The target is pathogenesis-related protein 1 from flowering plants (Mesangiospermae).

Target sequence: MIGPTWDAKLASYAPSYAHKRAGDCDMIHSGGPYGENLAWGSWDMSGIEAVKLWVDEKPFYNYNSNTCAPGKMCGHYTQVVWRNSLRVGCGKVKCKTGGAFISCNYDPPGNIIGQKPY

Starting nanobody, numbered sequentially along the chain: EVQLVESGGGLVRAGGSLRLSCAASLRSSSLRIRQMGWFRQDPGKEREFVAAIIWAVDYSSYPDSVKGRFTISKDNARNAVYLQMNNLKPEDTAVYYCAVEVYDIATPRHTVYWGQGTQVTVSS

Structure prediction before any mutation:
Amino acid sequence: MIGPTWDAKLASYAPSYAHKRAGDCDMIHSGGPYGENLAWGSWDMSGIEAVKLWVDEKPFYNYNSNTCAPGKMCGHYTQVVWRNSLRVGCGKVKCKTGGAFISCNYDPPGNIIGQKPY
Amino acid sequence: EVQLVESGGGLVRAGGSLRLSCAASLRSSSLRIRQMGWFRQDPGKEREFVAAIIWAVDYSSYPDSVKGRFTISKDNARNAVYLQMNNLKPEDTAVYYCAVEVYDIATPRHTVYWGQGTQVTVSS
């Protein structure tokens, strides 16, 4: 499985949405047609740091049962590694209150209920 | 809070068709549907994925066992999803469950709700 390809359409969508959030940087999903990972930090969070936050969910994910440890989130990790998500695009904005908000969008969307990411 | 109402199960002969329906009632105006889907389960076995559809777009997904025979569709205005099951086989006999994944626009938390199930029985 080759990882996703950077896509110009998603690379336009993601930063456009991130700019909408710059005023509050609230972690609200865009509700659009793509898979979506969001990250926020009180510092100038980089894209690499955002991906690390998402991938660090891996220890909580149980592949055999396709479940997440109680009280934890695994959906950012499973979207990052979603085999059938062929395209990705990301955007970052500086928040009005300080810090950074990062959005990555995936097409086709991952985290399809009842399916494993790989 | 979310409620799911399933209907359309029953007894059908092999080769026949059934259409399942599931309507979601969202108790808060801040909730949004991300996807809806269907699962099935025989007693004593693990729940099996049957179909899912992403709410914002007509992206649907199926396992090979039903691909080409089952079609999921949605009615966004009614918060409803349907499963058209054609060319039914005895191995399709199961309790079919509707599922909905919702999120609150004020928080990034996602929750999956399940229906009570509707029995589908396919006789030879």
């Amino acid at each position: 499985m080759i990882g996703p390809t950077w896509d110009a359409k998603l690379a336009s969508y993601a930063p456009s949405y991130a700019h909408k959030r710059a005023g509050d940087c609230d972690m609200i999903h865009s509700g659009g047609p793509y898979g979506e990972n969001l990250a926020w930090g009180s510092w100038d969070m980089s894209g690499i740091e955002a991906v690390k936050l998402w991938v660090d969910e891996k220890p909580f994910y149980n592949y055999n049962s396709n479940t997440c440890a109680p009280g934890k989130m695994c959906g950012h990790y499973t979207q990052v590694v979603w085999r059938n998500s062929l395209r990705v695009g990301c955007g970052k904005v500086k928040c009005k209150t300080g810090g950074a908000f990062i959005s990555c969008n995936y097409d086709p969307p991952g985290n399809i209920i009842g399916q494993k990411p790989y | 809070e979310v409620q799911l109402v399933e209907s359309g199960g029953g007894l059908v002969r092999a080769g026949g068709s059934l259409r399942l329906s599931c309507a979601a009632s969202l108790r808060s105006s801040s909730l949004r549907i991300r996807q809806m889907g269907w699962f099935r389960q025989d007693p004593g076995k693990e729940r099996e994925f049957v179909a899912a559809i992403i709410w914002a777009v007509d992206y649907s997904s199926y396992p090979d066992s039903v691909k080409g025979r089952f079609t999921i569709s949605k009615d966004n205005a009614r918060n409803a999803v349907y499963l058209q099951m054609n060319n039914l086989k005895p191995e399709d006999t199961a309790v079919y469950y509707c599922a909905v994944e919702v999120y609150d626009i004020a928080t990034p938390r996602h929750t999956v709700y399940w229906g009570q199930g509707t029995q589908v029985t396919v006789s030879s």

All the structures and binding outcomes here come from computation, and none has been measured.

What happens with Y59M, a change in the binder's CDR2, where Tyr59 rests against the target's Pro108, Pro109 and Ile112? Predicted binding is about the same, so the starting design remains the baseline. Methionine keeps Pro109 and Ile112 but lets go of Pro108. Elsewhere the binder's Phe49, Ile54 and Ala56 each lose a contact, while its Arg34 settles against the target's Asn111. A flexible nonpolar chain seems able to cover this patch about as well as a ring.

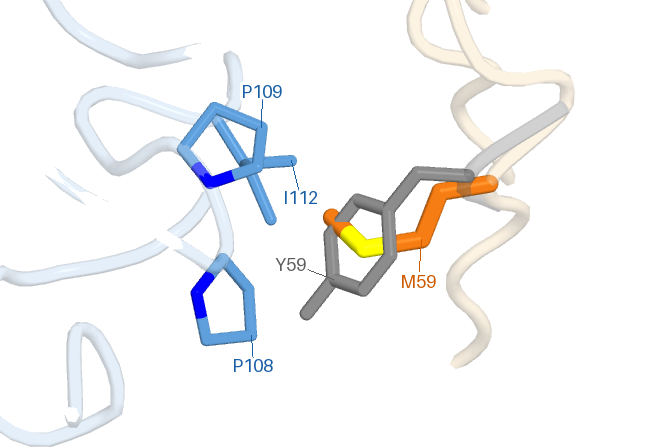
Y59M beside the target's Pro108, Pro109 and Ile112, with the old side chain in gray, the new one in orange and target residues in blue. Dashes in these pictures mark polar contacts in a single prediction; the text counts only contacts that most of the models share.

How does S61H fare, given that Ser61 in CDR2 forms a hydrogen bond with the target's Gln115? This variant is predicted to bind much more weakly and is set aside. It yields no reliable bound structure, so its contacts cannot be read. Histidine can form hydrogen bonds too, but its ring may be too large for the space that serine occupies.

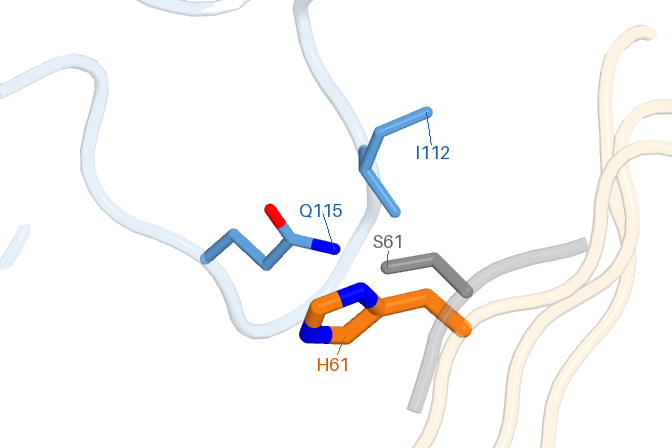
S61H with the target's Ile112 and Gln115.

What does V57A do in CDR2, where Val57 lies against the target's Pro33? The change is predicted to strengthen binding greatly, and the variant becomes the baseline. Alanine still touches Pro33, and the binder's Ile105 in CDR3 now meets the target's Ile28. A single methyl group appears to be enough here, and shedding bulk may let the binder sit closer to this target loop.

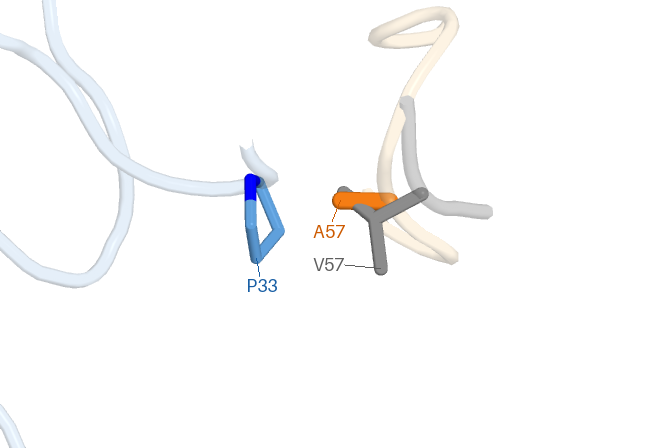
V57A next to the target's Pro33.

What follows from I54P, which replaces a CDR2 isoleucine nestled against the target's Pro109 and Ile112? The variant is predicted to bind more weakly, and the baseline stands. Proline only grazes those two residues, and the binder's Tyr59 also loses the target's Ile112, although its Arg34 picks up a contact with Asn111. Proline's short ring probably fits this nonpolar patch less well than isoleucine's branched chain, and it may also strain the backbone.

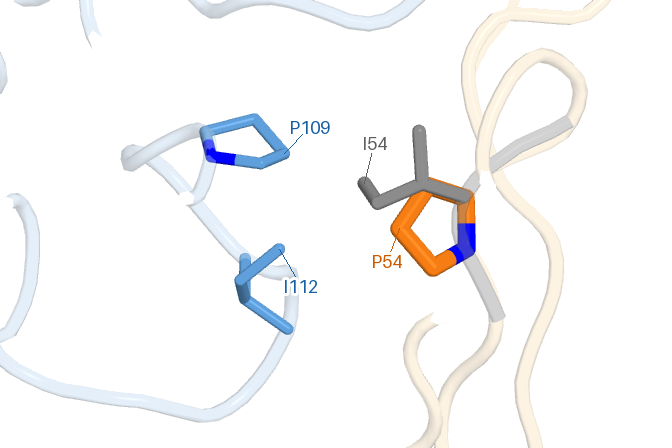
I54P with the target's Pro109 and Ile112.

In CDR3, His110 began with a hydrogen bond to the target's His29 but only brushes it in the current baseline, so what is the effect of H110F? It is predicted to strengthen binding and is carried forward alongside V57A. Phenylalanine packs against His29, while contact with the target's Ile113 passes from the binder's Val112 to its Glu101. With the hydrogen bond already gone, a larger nonpolar ring probably makes better use of the histidine's surface.

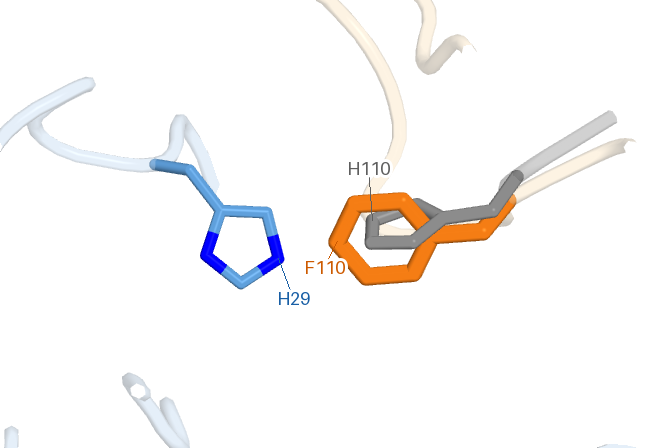
H110F beside the target's His29.

The binder's Tyr103, also in CDR3, leans on that same His29, so how does Y103Q turn out? Binding is predicted to stay about level, and the baseline keeps tyrosine. Glutamine makes only a glancing contact with His29. Since that costs so little, the tyrosine's packing seems to be a minor contribution in this design, perhaps because the binder's Phe110 also covers His29.

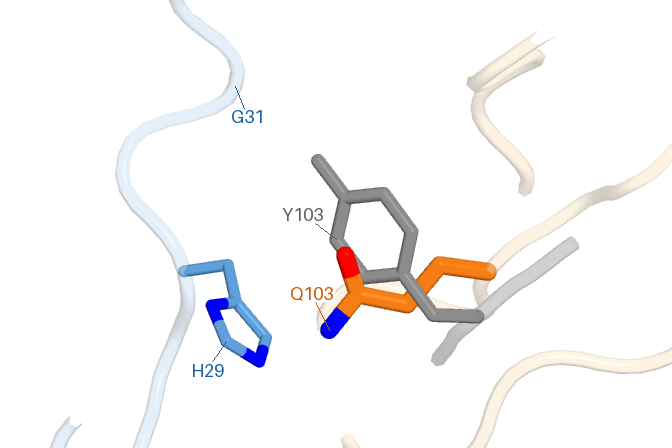
Y103Q with the target's His29 and Gly31.

What about R34K in CDR1, where Arg34 hydrogen-bonds to the backbone of the target's Gly110 and Asn111? The change is predicted to weaken binding and is not kept. Lysine holds no lasting contact with the target. It preserves the positive charge but lacks arginine's flat guanidinium group, which can donate hydrogen bonds in several directions, so charge alone does not appear to secure this backbone.

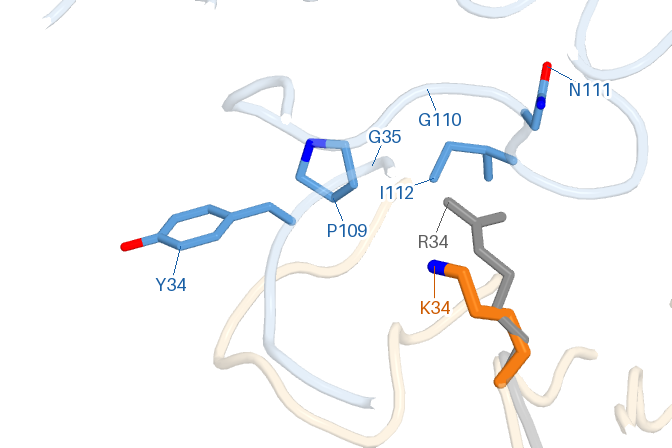
R34K among the target's Gly35, Pro109, Gly110, Asn111 and Ile112.

And how does R34T compare, putting a short, uncharged residue in place of the arginine that bonds to Gly110 and Asn111? This variant is predicted to bind about as tightly as the baseline, which keeps Arg34. Threonine, like lysine, finds no stable partner on the target, but here the binder's Tyr103 gains a hydrogen bond to the backbone of the target's His29. That bond may offset the loss, or threonine may simply suit the binder's loop better than lysine. Either way, the arginine's bonds look dispensable in some settings.

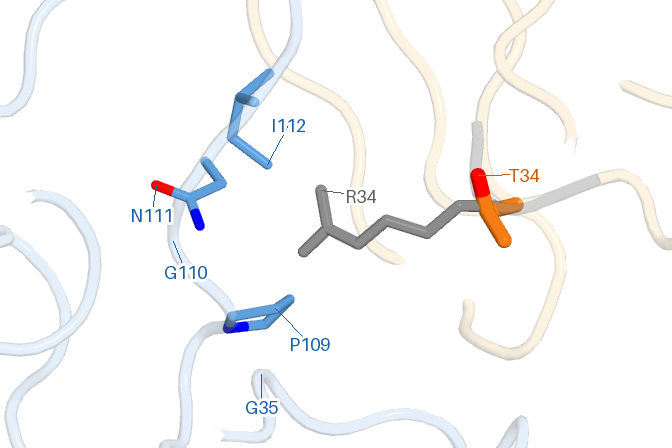
R34T near the target's Pro109, Gly110, Asn111 and Ile112.

What comes of I54F, which puts an aromatic ring where the CDR2 isoleucine meets the target's Pro109 and Ile112? The variant is predicted to bind more weakly, so isoleucine stays. Phenylalanine packs on both residues, and the binder's framework residue Phe49 adds a contact with Ile112, so the contacts do not explain the decline. Taken with the proline variant, it suggests that this position depends on isoleucine's shape as well as its nonpolar character.

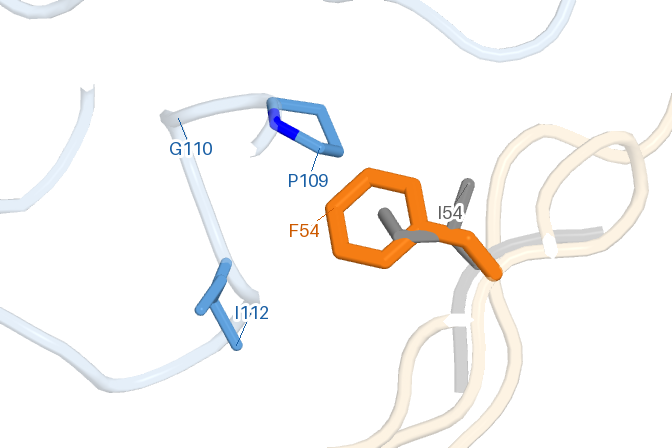
I54F with the target's Pro109, Gly110 and Ile112.

How does the binder respond to S61P, which replaces the CDR2 serine that hydrogen-bonds to the target's Gln115? Proline is predicted to weaken binding, and the baseline is unchanged. It only skims the target's Ile112 and Gln115 and has no side-chain group that can form the bond. The binder's Phe49 gains a contact with Ile112, while its Tyr103 slips off His29. Both replacements at this position point to a need for a side chain that is small as well as polar.

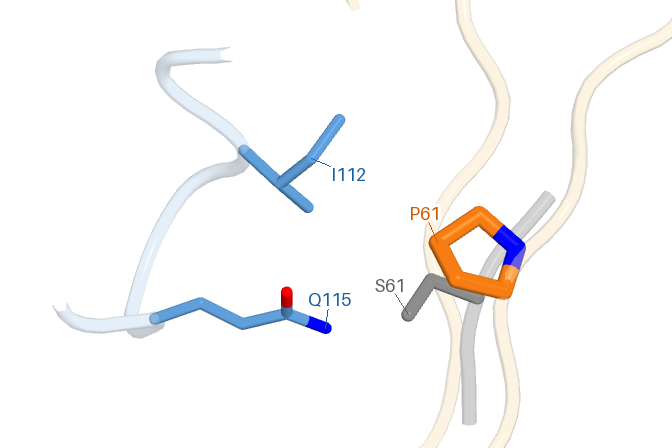
S61P beside the target's Ile112 and Gln115.

Gln35 in CDR1 hydrogen-bonds to the backbone of the target's Asn111 and Ile113 and packs against Ile112 and Ile113, so what does Q35I do? The variant is predicted to bind far more weakly and is dropped. No dependable bound arrangement emerges. Isoleucine might seem a natural partner for two target isoleucines, but its side chain cannot replace the hydrogen bonds of the amide, which probably hold this stretch of target backbone in register.

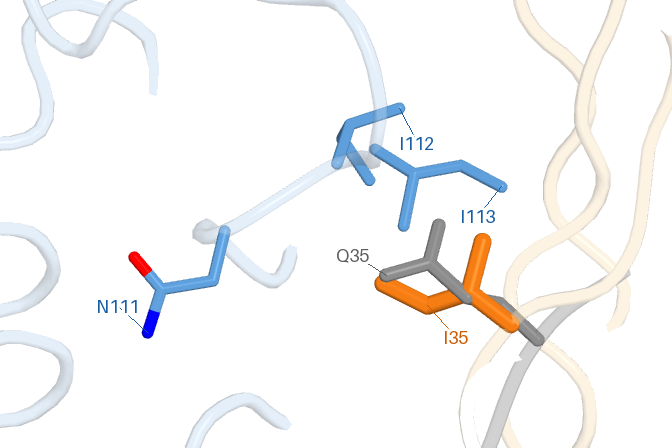
Q35I, laid onto the baseline's pose, with the target's Asn111, Ile112 and Ile113.

What is the result of Q35V, with a smaller branched residue replacing the glutamine that contacts the target's Asn111, Ile112 and Ile113? It too is predicted to weaken binding severely, and Gln35 stays. Again the model cannot place the binder with confidence. Two nonpolar side chains of different sizes give the same answer, which suggests that glutamine's reach and hydrogen bonding are what matter.

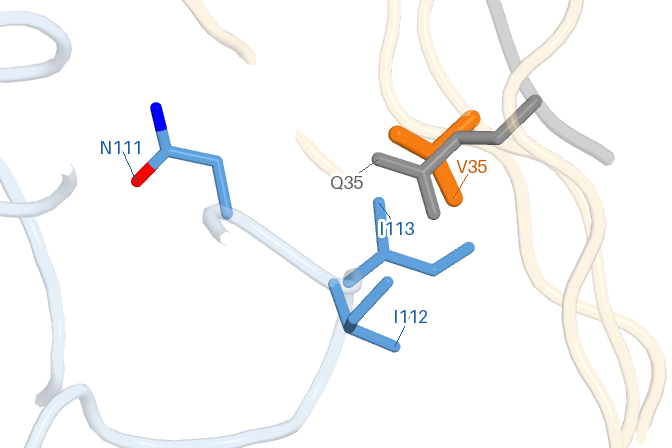
Q35V with the target's Asn111, Ile112 and Ile113.

Where does P108S lead, changing the binder's own Pro108, a CDR3 residue in faint contact with the target's Met27, His29 and Met73? This variant is predicted to bind more tightly and becomes the baseline, retaining V57A and H110F. Serine forms a hydrogen bond with the backbone of Met27, and the binder's Tyr103 gains one with the backbone of His29. Replacing proline supplies hydrogen-bond donors and loosens the loop, which may let CDR3 line up with the target's exposed backbone.

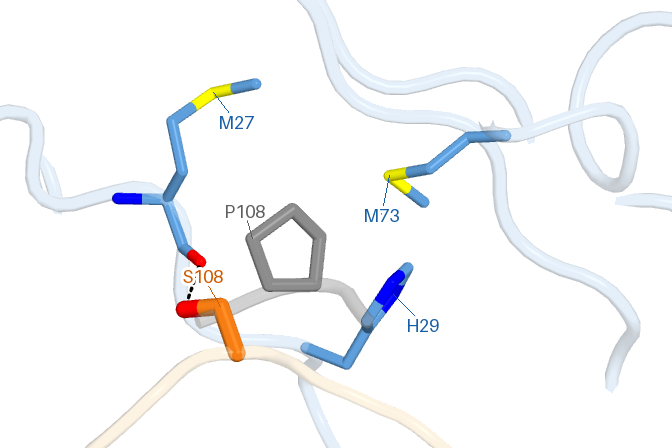
P108S near the target's Met27, His29 and Met73.

What happens with A57F, which places a ring where Ala57 in CDR2 touches the target's Pro33? The change is predicted to weaken binding sharply, so alanine remains. Phenylalanine still packs on Pro33, the binder's Arg34 gains a contact with Asn111, and its Tyr103 bonds to the backbone of Met27. However, the binder's Ile105 loses the target's Ile28, the very contact that appeared with V57A. Alanine outperforms both valine and phenylalanine, so bulk here probably shifts how the binder sits, although the contacts alone hardly account for so large a drop.

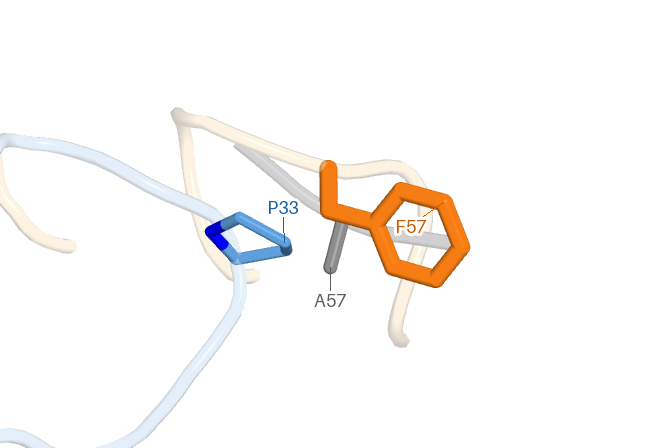
A57F next to the target's Pro33.

How does I105K work out in CDR3, where Ile105 rests on the target's Ile28? Predicted binding hardly moves, and the baseline keeps isoleucine. Lysine still packs on Ile28, and the binder's Arg32 gains a hydrogen bond to the backbone of the target's His29. Lysine's hydrocarbon stem can probably supply the nonpolar contact while its charged tip stays in water.

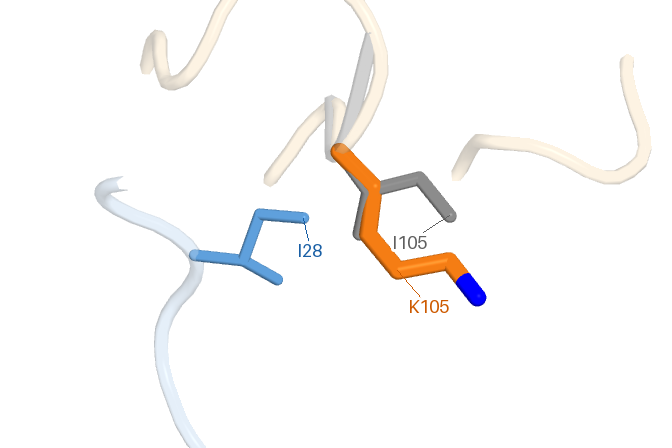
I105K beside the target's Ile28.

The best design overall carries V57A+H110F+P108S. It is predicted to bind much more tightly than the starting nanobody, and its interface is modelled with confidence.

Final sequence: EVQLVESGGGLVRAGGSLRLSCAASLRSSSLRIRQMGWFRQDPGKEREFVAAIIWAADYSSYPDSVKGRFTISKDNARNAVYLQMNNLKPEDTAVYYCAVEVYDIATSRFTVYWGQGTQVTVSS

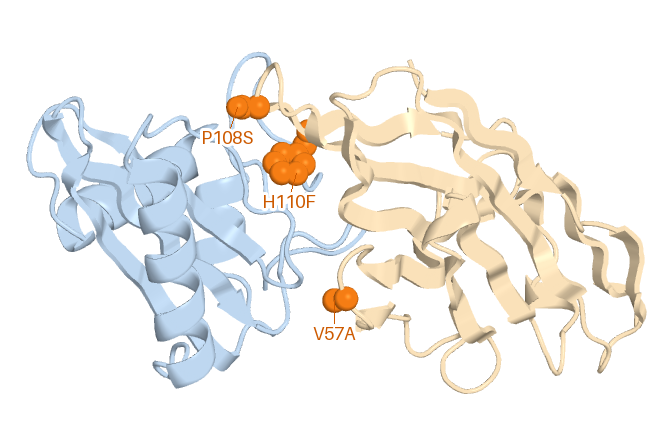
The whole final complex, with the target in pale blue, the binder in pale orange and the side chains that differ from the start as orange spheres.

The predictions favor a binder that engages two loop stretches of this target. Along the target's Pro108 to Gln115, they favor glutamine at binder position 35 to bond with the backbone, a small polar serine at 61 to meet Gln115, and isoleucine at 54 against Pro109 and Ile112. The binder's Phe39, Phe49 and Val112 also pack along this stretch, though they are untested. Position 59 accepts tyrosine or methionine, and position 34 accepts arginine or threonine.

Along the target's Met27 to Pro33, the predictions favor a very small side chain at binder position 57 against Pro33, a nonpolar ring at 110 against His29, and serine at 108 to bond with the backbone of Met27. Positions 103 and 105 appear more forgiving, tolerating glutamine and lysine respectively. The changes to avoid, on these predictions, are branched nonpolar residues at 35, bulk at 57, histidine or proline at 61, proline or phenylalanine at 54, and lysine at 34.